The target was an antitoxin Xre/MbcA/ParS-like toxin-binding domain-containing protein from unclassified Marinobacter.

Target sequence: MTTATQKNNEIDDRQVLGKAFCNAAETLGISRADAAGIIGRERTGVARDGIDPKSKAGELALMLIRVYRGLYAVVGGDQENMRHWVATDNQYFGQSPRQMIESCQGLVRVLMYLDAIRGKV

Starting minibinder sequence: SRERLLRKIRALIRVVAESGMPPAIAQRLIDLLQGIANTDFPDLTYERFERVIERAIRIIENGEDGDEEAGRQAINLIEDYITILKLAAEKQ

Computed backbone of the complex, before any changes:
């Protein structure tokens, strides 16, 4: 089964997620290379091909986008405040959120922390 | 198309009304849906929102009566997509 519209939608979905992920990472003060590494991809591959929402990389990308949304809610969308929070040692973690998000387990912990402090849980 | 999205939005509102979920959660969903209904989108965006709304309906219908978690999951799904669109539209 092949339709030009369905194939174009799938390509657009990958490119949209890739752009959203890269822009979220940039806002949080994470380089494109480091961001790609967090989701198990290479920078040029993300830029060229986007991110498949159905892939493991897509799941990790969505988690970082959710961190962006949660932090936006907590600090009000000020980019400098968001970058400061990500880069600053946090007593709850014993290290910075920036260090935490380098592993899948740490990324989940940061997301859960932000959900808890904004009353989402 | 816009008309199909609006039909899906109305269907989701009906499902929310029948679910018995807490009023605060129902109101958050309704507010999100009203924002979507009042926004003009490119045609491909309408199709994507239709799929997102359909998934939200299934989450609520598969939940138990009064299921607060199903309502929260539906909100998260819609908020995820809104966030993705907003981020993708930002300048480079």
């Amino acid at each position: 089964m092949t339709t030009a519209t369905q194939k174009n939608n799938e390509i657009d979905d990958r490119q949209v997620l890739g752009k959203a992920f890269c822009n979220a990472a940039e806002t949080l003060g994470i380089s494109r290379a480091d961001a790609a590494g967090i989701i198990g991809r290479e920078r040029t591959g993300v830029a060229r091909d986007g991110i498949d929402p159905k892939s493991k990389a897509g799941e990790l990308a969505l988690m970082l986008i959710r961190v962006y949304r949660g932090l936006y809610a907590v600090v009000g969308g000020d980019q400098e405040n968001m970058r400061h929070w990500v880069a600053t040692d946090n007593q709850y973690f014993g290290q910075s959120p920036r260090q935490m998000i380098e592993s899948c387990q740490g990324l989940v912990r940061v997301l859960m922390y932000l959900d808890a402090i904004r009353g989402k849980v | 198309s816009r008309e199909r999205l609006l039909r899906k939005i109305r269907a989701l509102i009906r499902v929310v009304a029948e679910s018995g979920m807490p009023p605060a959660i129902a109101q958050r969903l309704i507010d999100l849906l009203q924002g979507i209904a009042n926004t003009d989108f490119p045609d491909l965006t309408y199709e994507r929102f239709e799929r997102v709304i359909e998934r939200a309906i299934r989450i609520i219908e598969n939940g138990e009566d009064g299921d607060e978690e199903a309502g929260r999951q539906a909100i998260n799904l819609i908020e995820d997509y809104i966030t993705i669109l907003k981020l993708a539209a930002e300048k480079q």

All structures and binding outcomes here were predicted by computation, and none was measured.

## Mutant 1: E90N

We began with E90N, in the binder's C-terminal loop, and predicted binding was essentially unchanged. The glutamate had only grazed target K19, N23, T27 and Y68. The asparagine made a backbone hydrogen bond with target N23, and binder T83 gained a hydrogen bond to target R69. These bonds brought no clear advantage, so the starting sequence remained the working design.

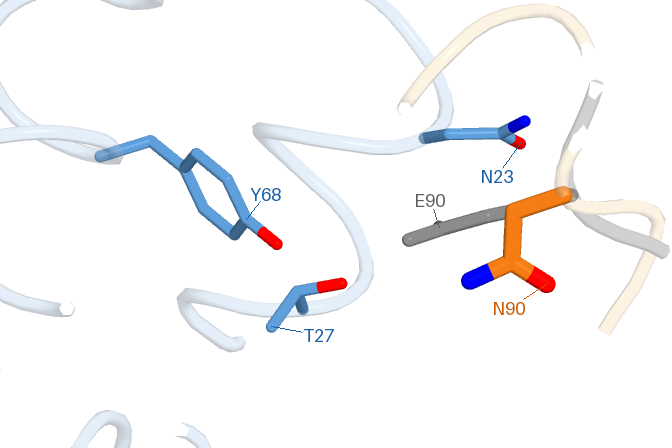
E90N beside target N23, T27 and Y68, with the old side chain in gray, the new one in orange and target residues in blue. Only one of the repeated predictions is pictured each time, with dashes for its possible hydrogen bonds; the description keeps to bonds found in a majority of the models.

## Mutant 2: E47R/A88P/Q92L

Next came E47R/A88P/Q92L, which scored far below the working design. Binder E47, on helix 3, had hydrogen-bonded to target N9; A88, on helix 4, had made a backbone hydrogen bond with target K19; and loop residue Q92 had brushed target K19 and N23. The mutant could not be placed reliably on the target. Proline may have distorted helix 4, but the blame could not be assigned to any one change.

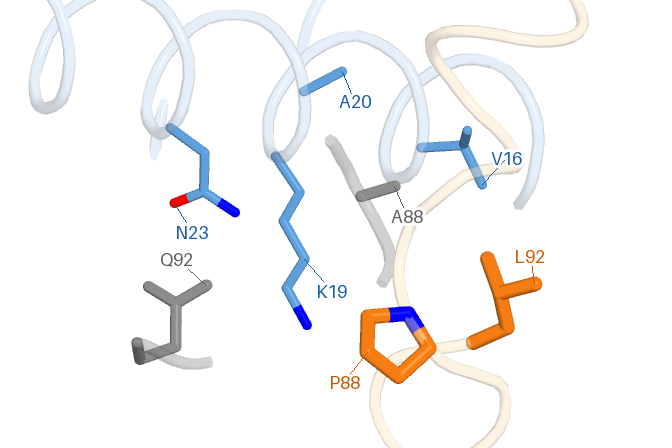
A88P and Q92L laid onto the earlier design's pose, near target V16, K19, A20 and N23.

## Mutant 3: R51S

With R51S, on binder helix 3, predicted binding stayed about the same. Serine gave up the arginine's salt bridge to target D13 and found no lasting contact of its own. Binder E79 also lost its salt bridge to target R69. Apparently neither pairing was essential, but the change was not kept.

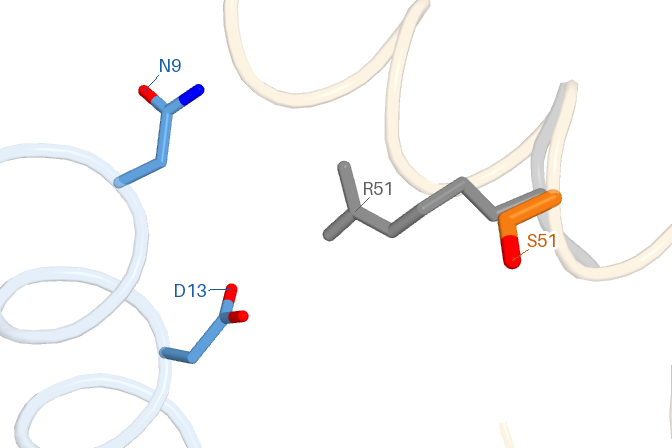
R51S with target N9 and D13.

## Mutant 4: R48E/E79K/L87Y

The combination R48E/E79K/L87Y was predicted to diminish binding sharply. It reversed the charges of binder R48, which had paired with target D12 and D13, and binder E79, which had paired with target R69. It also enlarged L87 on helix 4, where leucine had nestled against target A20, N23, A24, I65 and Y68. No dependable complex emerged, and either repulsion or crowding could have contributed.

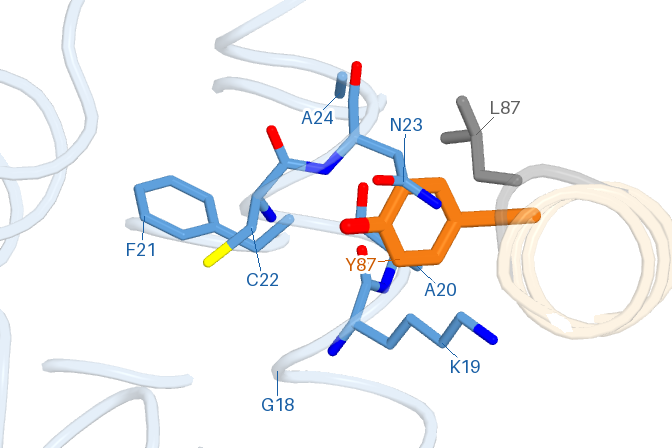
L87Y overlaid on the earlier design's pose, beside target residues G18 through A24.

## Mutant 5: R48E

On its own, R48E scored about level with the working design, which stayed in place. This helix 3 residue lost its salt bridges to target D12 and D13 and now held a negative charge near D13. The bonds from binder E47 to target N9 and binder R51 to target D13 went too, while binder T83 and Q92 gained contacts with target R69 and N23, respectively. Such tolerance suggested that the previous mutant had suffered mainly from E79K, L87Y or both.

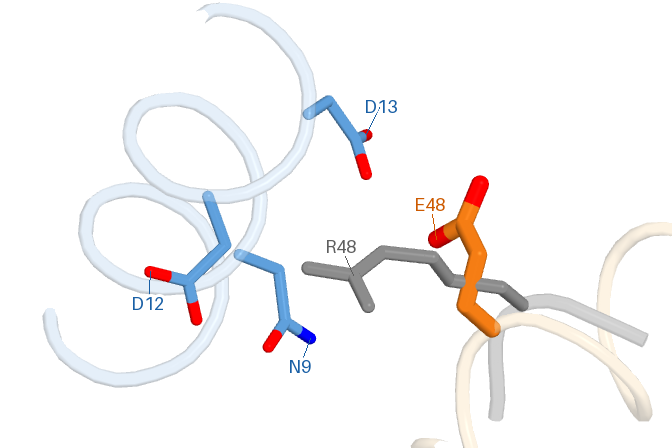
R48E with target N9, D12 and D13.

## Mutant 6: L77K/T83D/E90Q

Predicted binding was weaker for L77K/T83D/E90Q. Binder position 77 had no stable target contact before or after, and position 90 stayed at the fringe. On helix 4, however, T83 had rested against target I65, Y68 and R69, whereas aspartate kept only R69, adding a salt bridge to it. Binder E79 let go of R69, and binder I84 traded target I65 for V16. That made T83D the natural suspect, although this mutant did not isolate it.

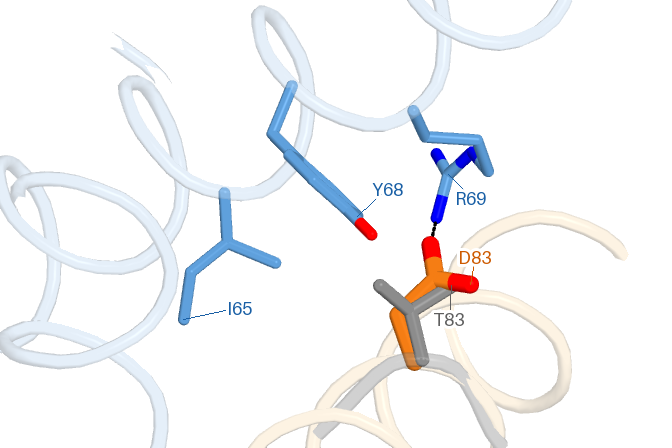
T83D with target I65, Y68 and R69.

## Mutant 7: E79D/L87S/A88E

For E79D/L87S/A88E, all on binder helix 4, predicted binding was greatly reduced. The changes shortened the acid that had paired with target R69, replaced the well-packed leucine with a small polar residue, and added a charge where alanine had made a backbone hydrogen bond with target K19. Losing the leucine was a plausible cause, but there was no trustworthy bound structure in which to check.

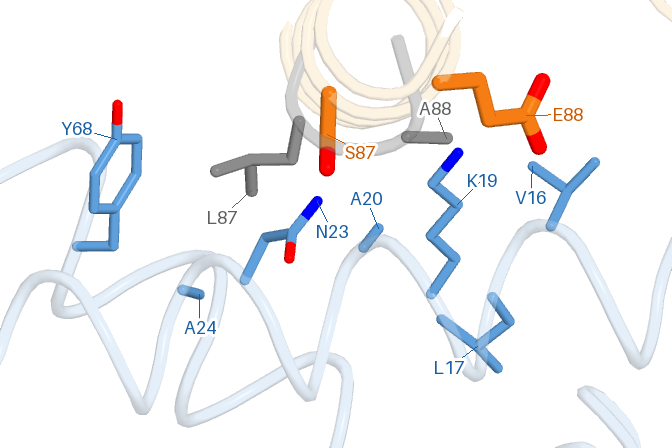
L87S and A88E laid onto the earlier design's pose, near target K19, A20, N23, A24 and Y68.

## Mutant 8: L87A

The single change L87A scored far below the working design. Alanine suits a helix well, but it lacks the reach with which leucine had spanned target A20, A24, I65 and Y68, and the binder no longer settled into a convincing position. Here we could tie the loss to one residue, most likely because its hydrophobic patch was left unfilled.

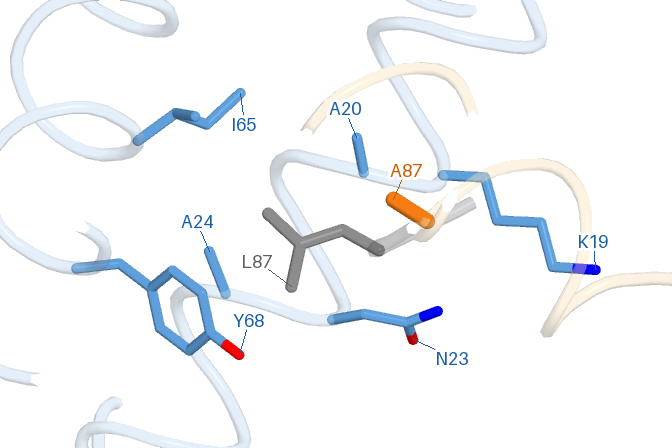
L87A overlaid on the earlier design's pose, with target K19, A20, N23, A24, I65 and Y68.

## Mutant 9: Q92Y

At the binder's C terminus, Q92Y left predicted binding about where it was. Glutamine had skimmed target K19 and N23, and tyrosine merely skimmed K19, so the ring seemed to find nothing to settle against. Target R69 gained a hydrogen bond with binder T83 and lost its salt bridge with binder E79. The change was set aside.

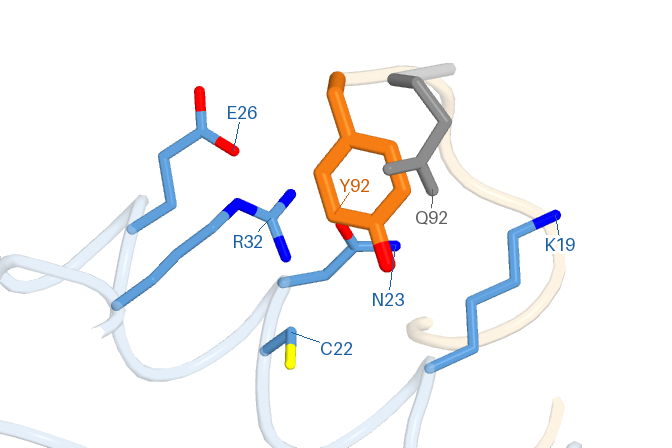
Q92Y with target K19, C22, N23, E26 and R32.

## Mutant 10: R51A

Back on helix 3, R51A made no real difference to predicted binding and was not adopted. The salt bridge to target D13 disappeared, while binder R48 now packed against that aspartate. Alanine thus agreed with serine in suggesting that the arginine at 51 was dispensable.

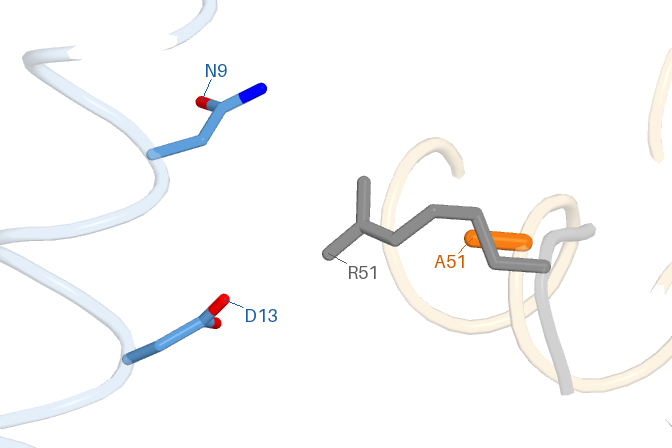
R51A with target N9 and D13.

## Mutant 11: R72W/D80E/L87W

With R72W/D80E/L87W, on helix 4, predicted binding was much weaker. Binder R72 had made no consistent contact, but D80 had lain against target L62 and R66 and formed salt bridges with R66 and R69. A longer acid might have upset that geometry, and tryptophan might have been too bulky for the leucine's site. The bound arrangement was too uncertain to separate these possibilities.

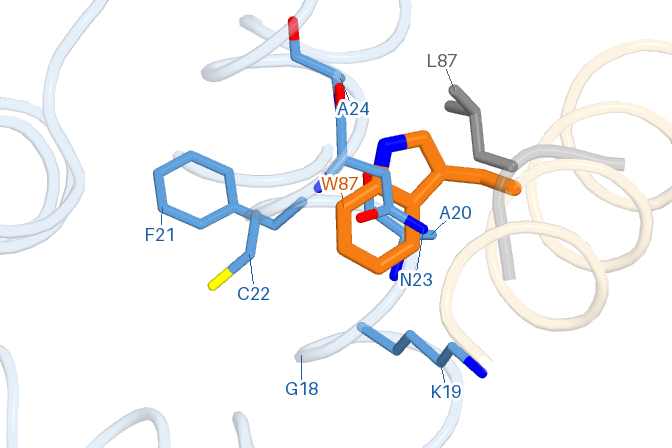
L87W laid onto the earlier design's pose, beside target residues G18 through A24.

## Mutant 12: T83D

Taken alone, T83D was predicted to diminish binding. Once again the aspartate formed a salt bridge with target R69 while giving up target I65 and Y68. Binder I84 also lost its packing against I65, as did binder E79 against R69. The likely lesson was that threonine's methyl-bearing side chain suited this partly nonpolar surface, and that a new charge pair could not repay the lost packing.

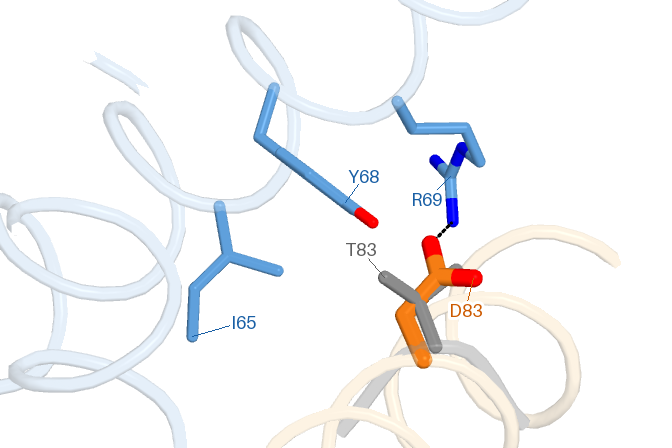
T83D beside target I65, Y68 and R69.

## Mutant 13: E90M

The loop change E90M was predicted to boost binding. Where glutamate had hardly met the target, methionine packed against target N23 and made a backbone hydrogen bond with it. Binder Q92 gained a hydrogen bond to N23 as well, and target R69 exchanged its salt bridge with binder E79 for a hydrogen bond with T83. Asparagine at 90 had made the backbone bond without benefit, so the packing of methionine's flexible, nonpolar side chain was the more probable explanation. This mutant became the working design.

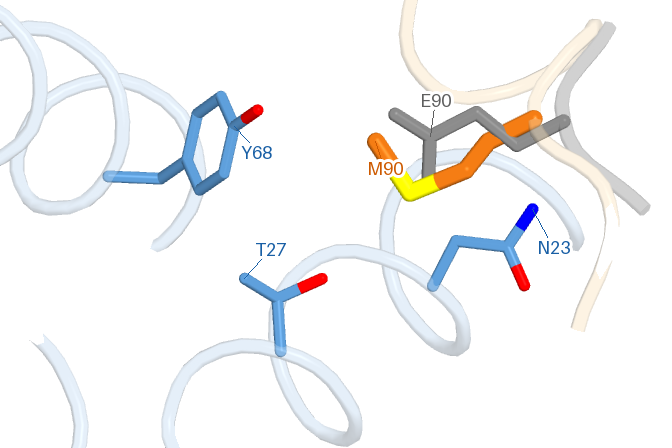
E90M with target N23, T27 and Y68.

## Mutant 14: Q92N

Added to that design, Q92N left predicted binding effectively unchanged. The shorter amide did what glutamine had been doing, hydrogen-bonding to target N23 and resting against target E26. The two seemed interchangeable here, and the working design kept its glutamine.

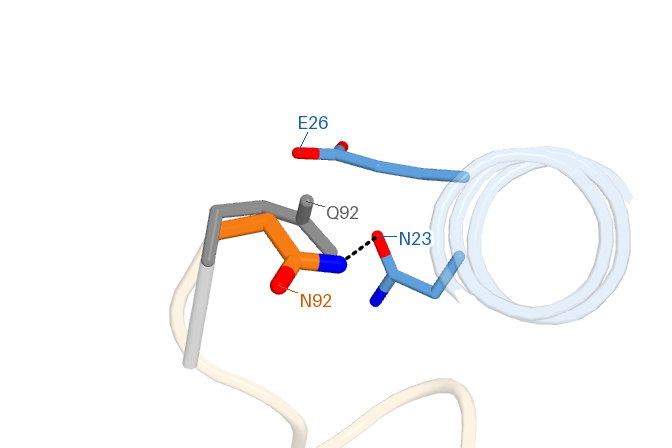
Q92N with target N23 and E26.

## Mutant 15: L87E

Predicted binding was drastically reduced by L87E. In place of the leucine's contacts with target A20, N23, A24, I65 and Y68, there was no credible docked arrangement at all. Burying a carboxylate among mostly nonpolar groups is costly, which probably explained the result.

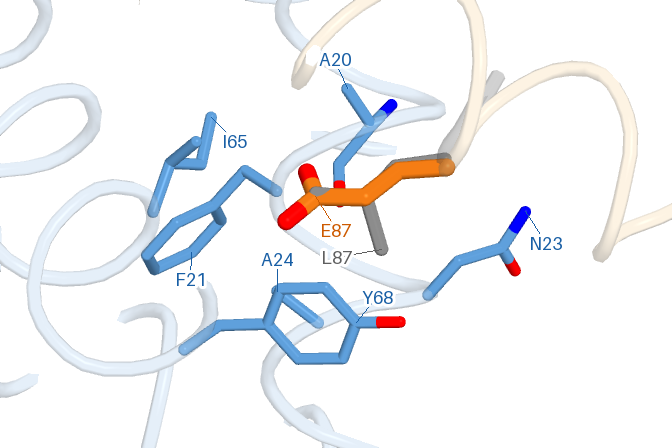
L87E overlaid on the earlier design's pose, with target A20, F21, N23, A24, I65 and Y68.

## Mutant 16: L44I

On helix 3, L44I scored about the same as the working design and was not retained. By this stage the leucine made only glancing contact with target D12, and isoleucine did likewise. With so little contact, the branching of the side chain presumably mattered little.

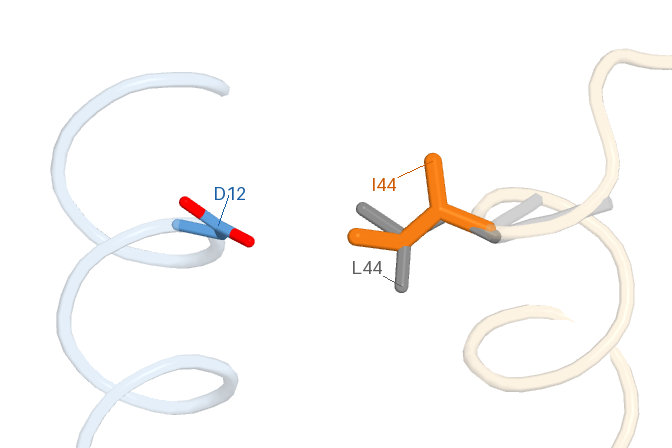
L44I with target D12.

## Mutant 17: R28Y/L44S/Q92N

With R28Y/L44S/Q92N, predicted binding was improved. On binder helix 2, R28 had scarcely reached target K120 and V121, whereas tyrosine packed against V121. Binder S44 made no persistent contact, and binder R48 lost its salt bridge to target D12. Binder N92 stayed against target E26 but lacked the hydrogen bond to N23. Since Q92N alone had been neutral, an aromatic ring meeting valine was an attractive explanation, although neither R28Y nor L44S was tested separately. All three changes entered the working design.

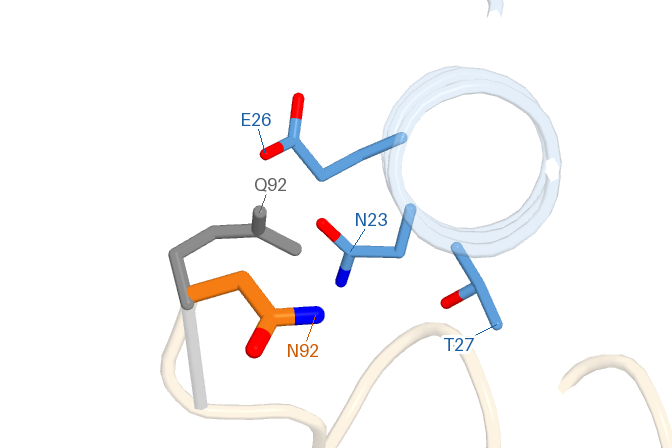
Q92N with target N23, E26 and T27.

## Mutant 18: L87F

The helix 4 change L87F scored below this new working design and was not kept. Phenylalanine held on to target A20, N23, A24 and Y68, but touched T27 instead of I65. Binder I84 also lost target I65, and binder T83 stopped packing against target R69. A salt bridge from binder E79 to R69 and a backbone hydrogen bond between binder M90 and target K19 did not make up the difference. The ring seemed to offer suitable chemistry in a less suitable shape.

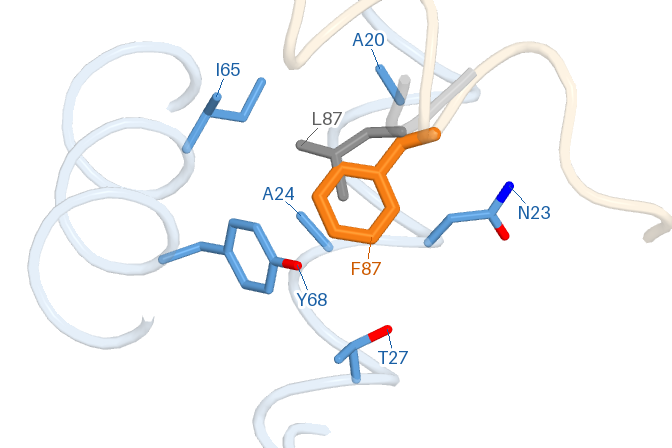
L87F with target A20, N23, A24, T27, I65 and Y68.

## What the predictions favored

The best design overall was mutant 17, carrying R28Y/L44S/E90M/Q92N. It scored far above the starting binder, and its interface was predicted with confidence.

Final sequence: SRERLLRKIRALIRVVAESGMPPAIAQYLIDLLQGIANTDFPDSTYERFERVIERAIRIIENGEDGDEEAGRQAINLIEDYITILKLAAMKN

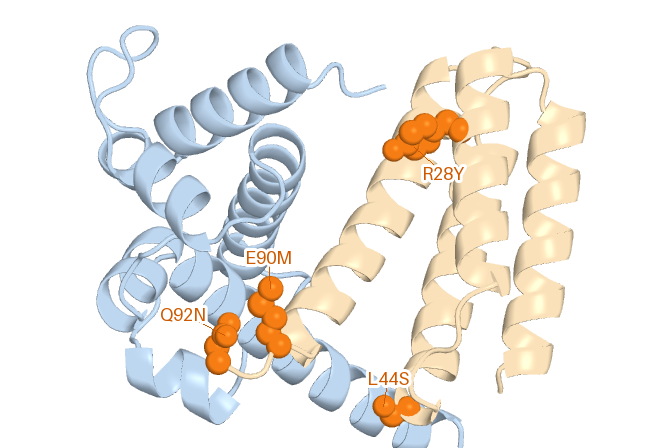
The whole final complex, with the target in pale blue, the binder in pale orange and side chains that differ from the start as orange spheres.

So what did this target want? The predictions favored an interface carried by binder helix 4, with leucine at 87 against target A20, A24, I65 and Y68, and threonine at 83 against target I65, Y68 and R69. Beside them, hydrophobic I84 met target L17, A20 and I65, and acidic D80 paired with target R66 and R69. The case for those two rested on their contacts, since neither was changed alone.

At the edges, the predictions favored added packing: methionine at binder position 90 against target N23 and, less certainly, tyrosine at 28 against target V121. Binder positions 44, 48, 51 and 92 were tolerant, and the salt bridges to target D12 and D13 appeared to matter little.

The changes to avoid were aspartate at binder position 83 and a small, charged or aromatic residue at 87. Every mutant that replaced that leucine had weaker predicted binding, so the predictions favored preserving the close nonpolar fit of helix 4 and seeking gains around its rim.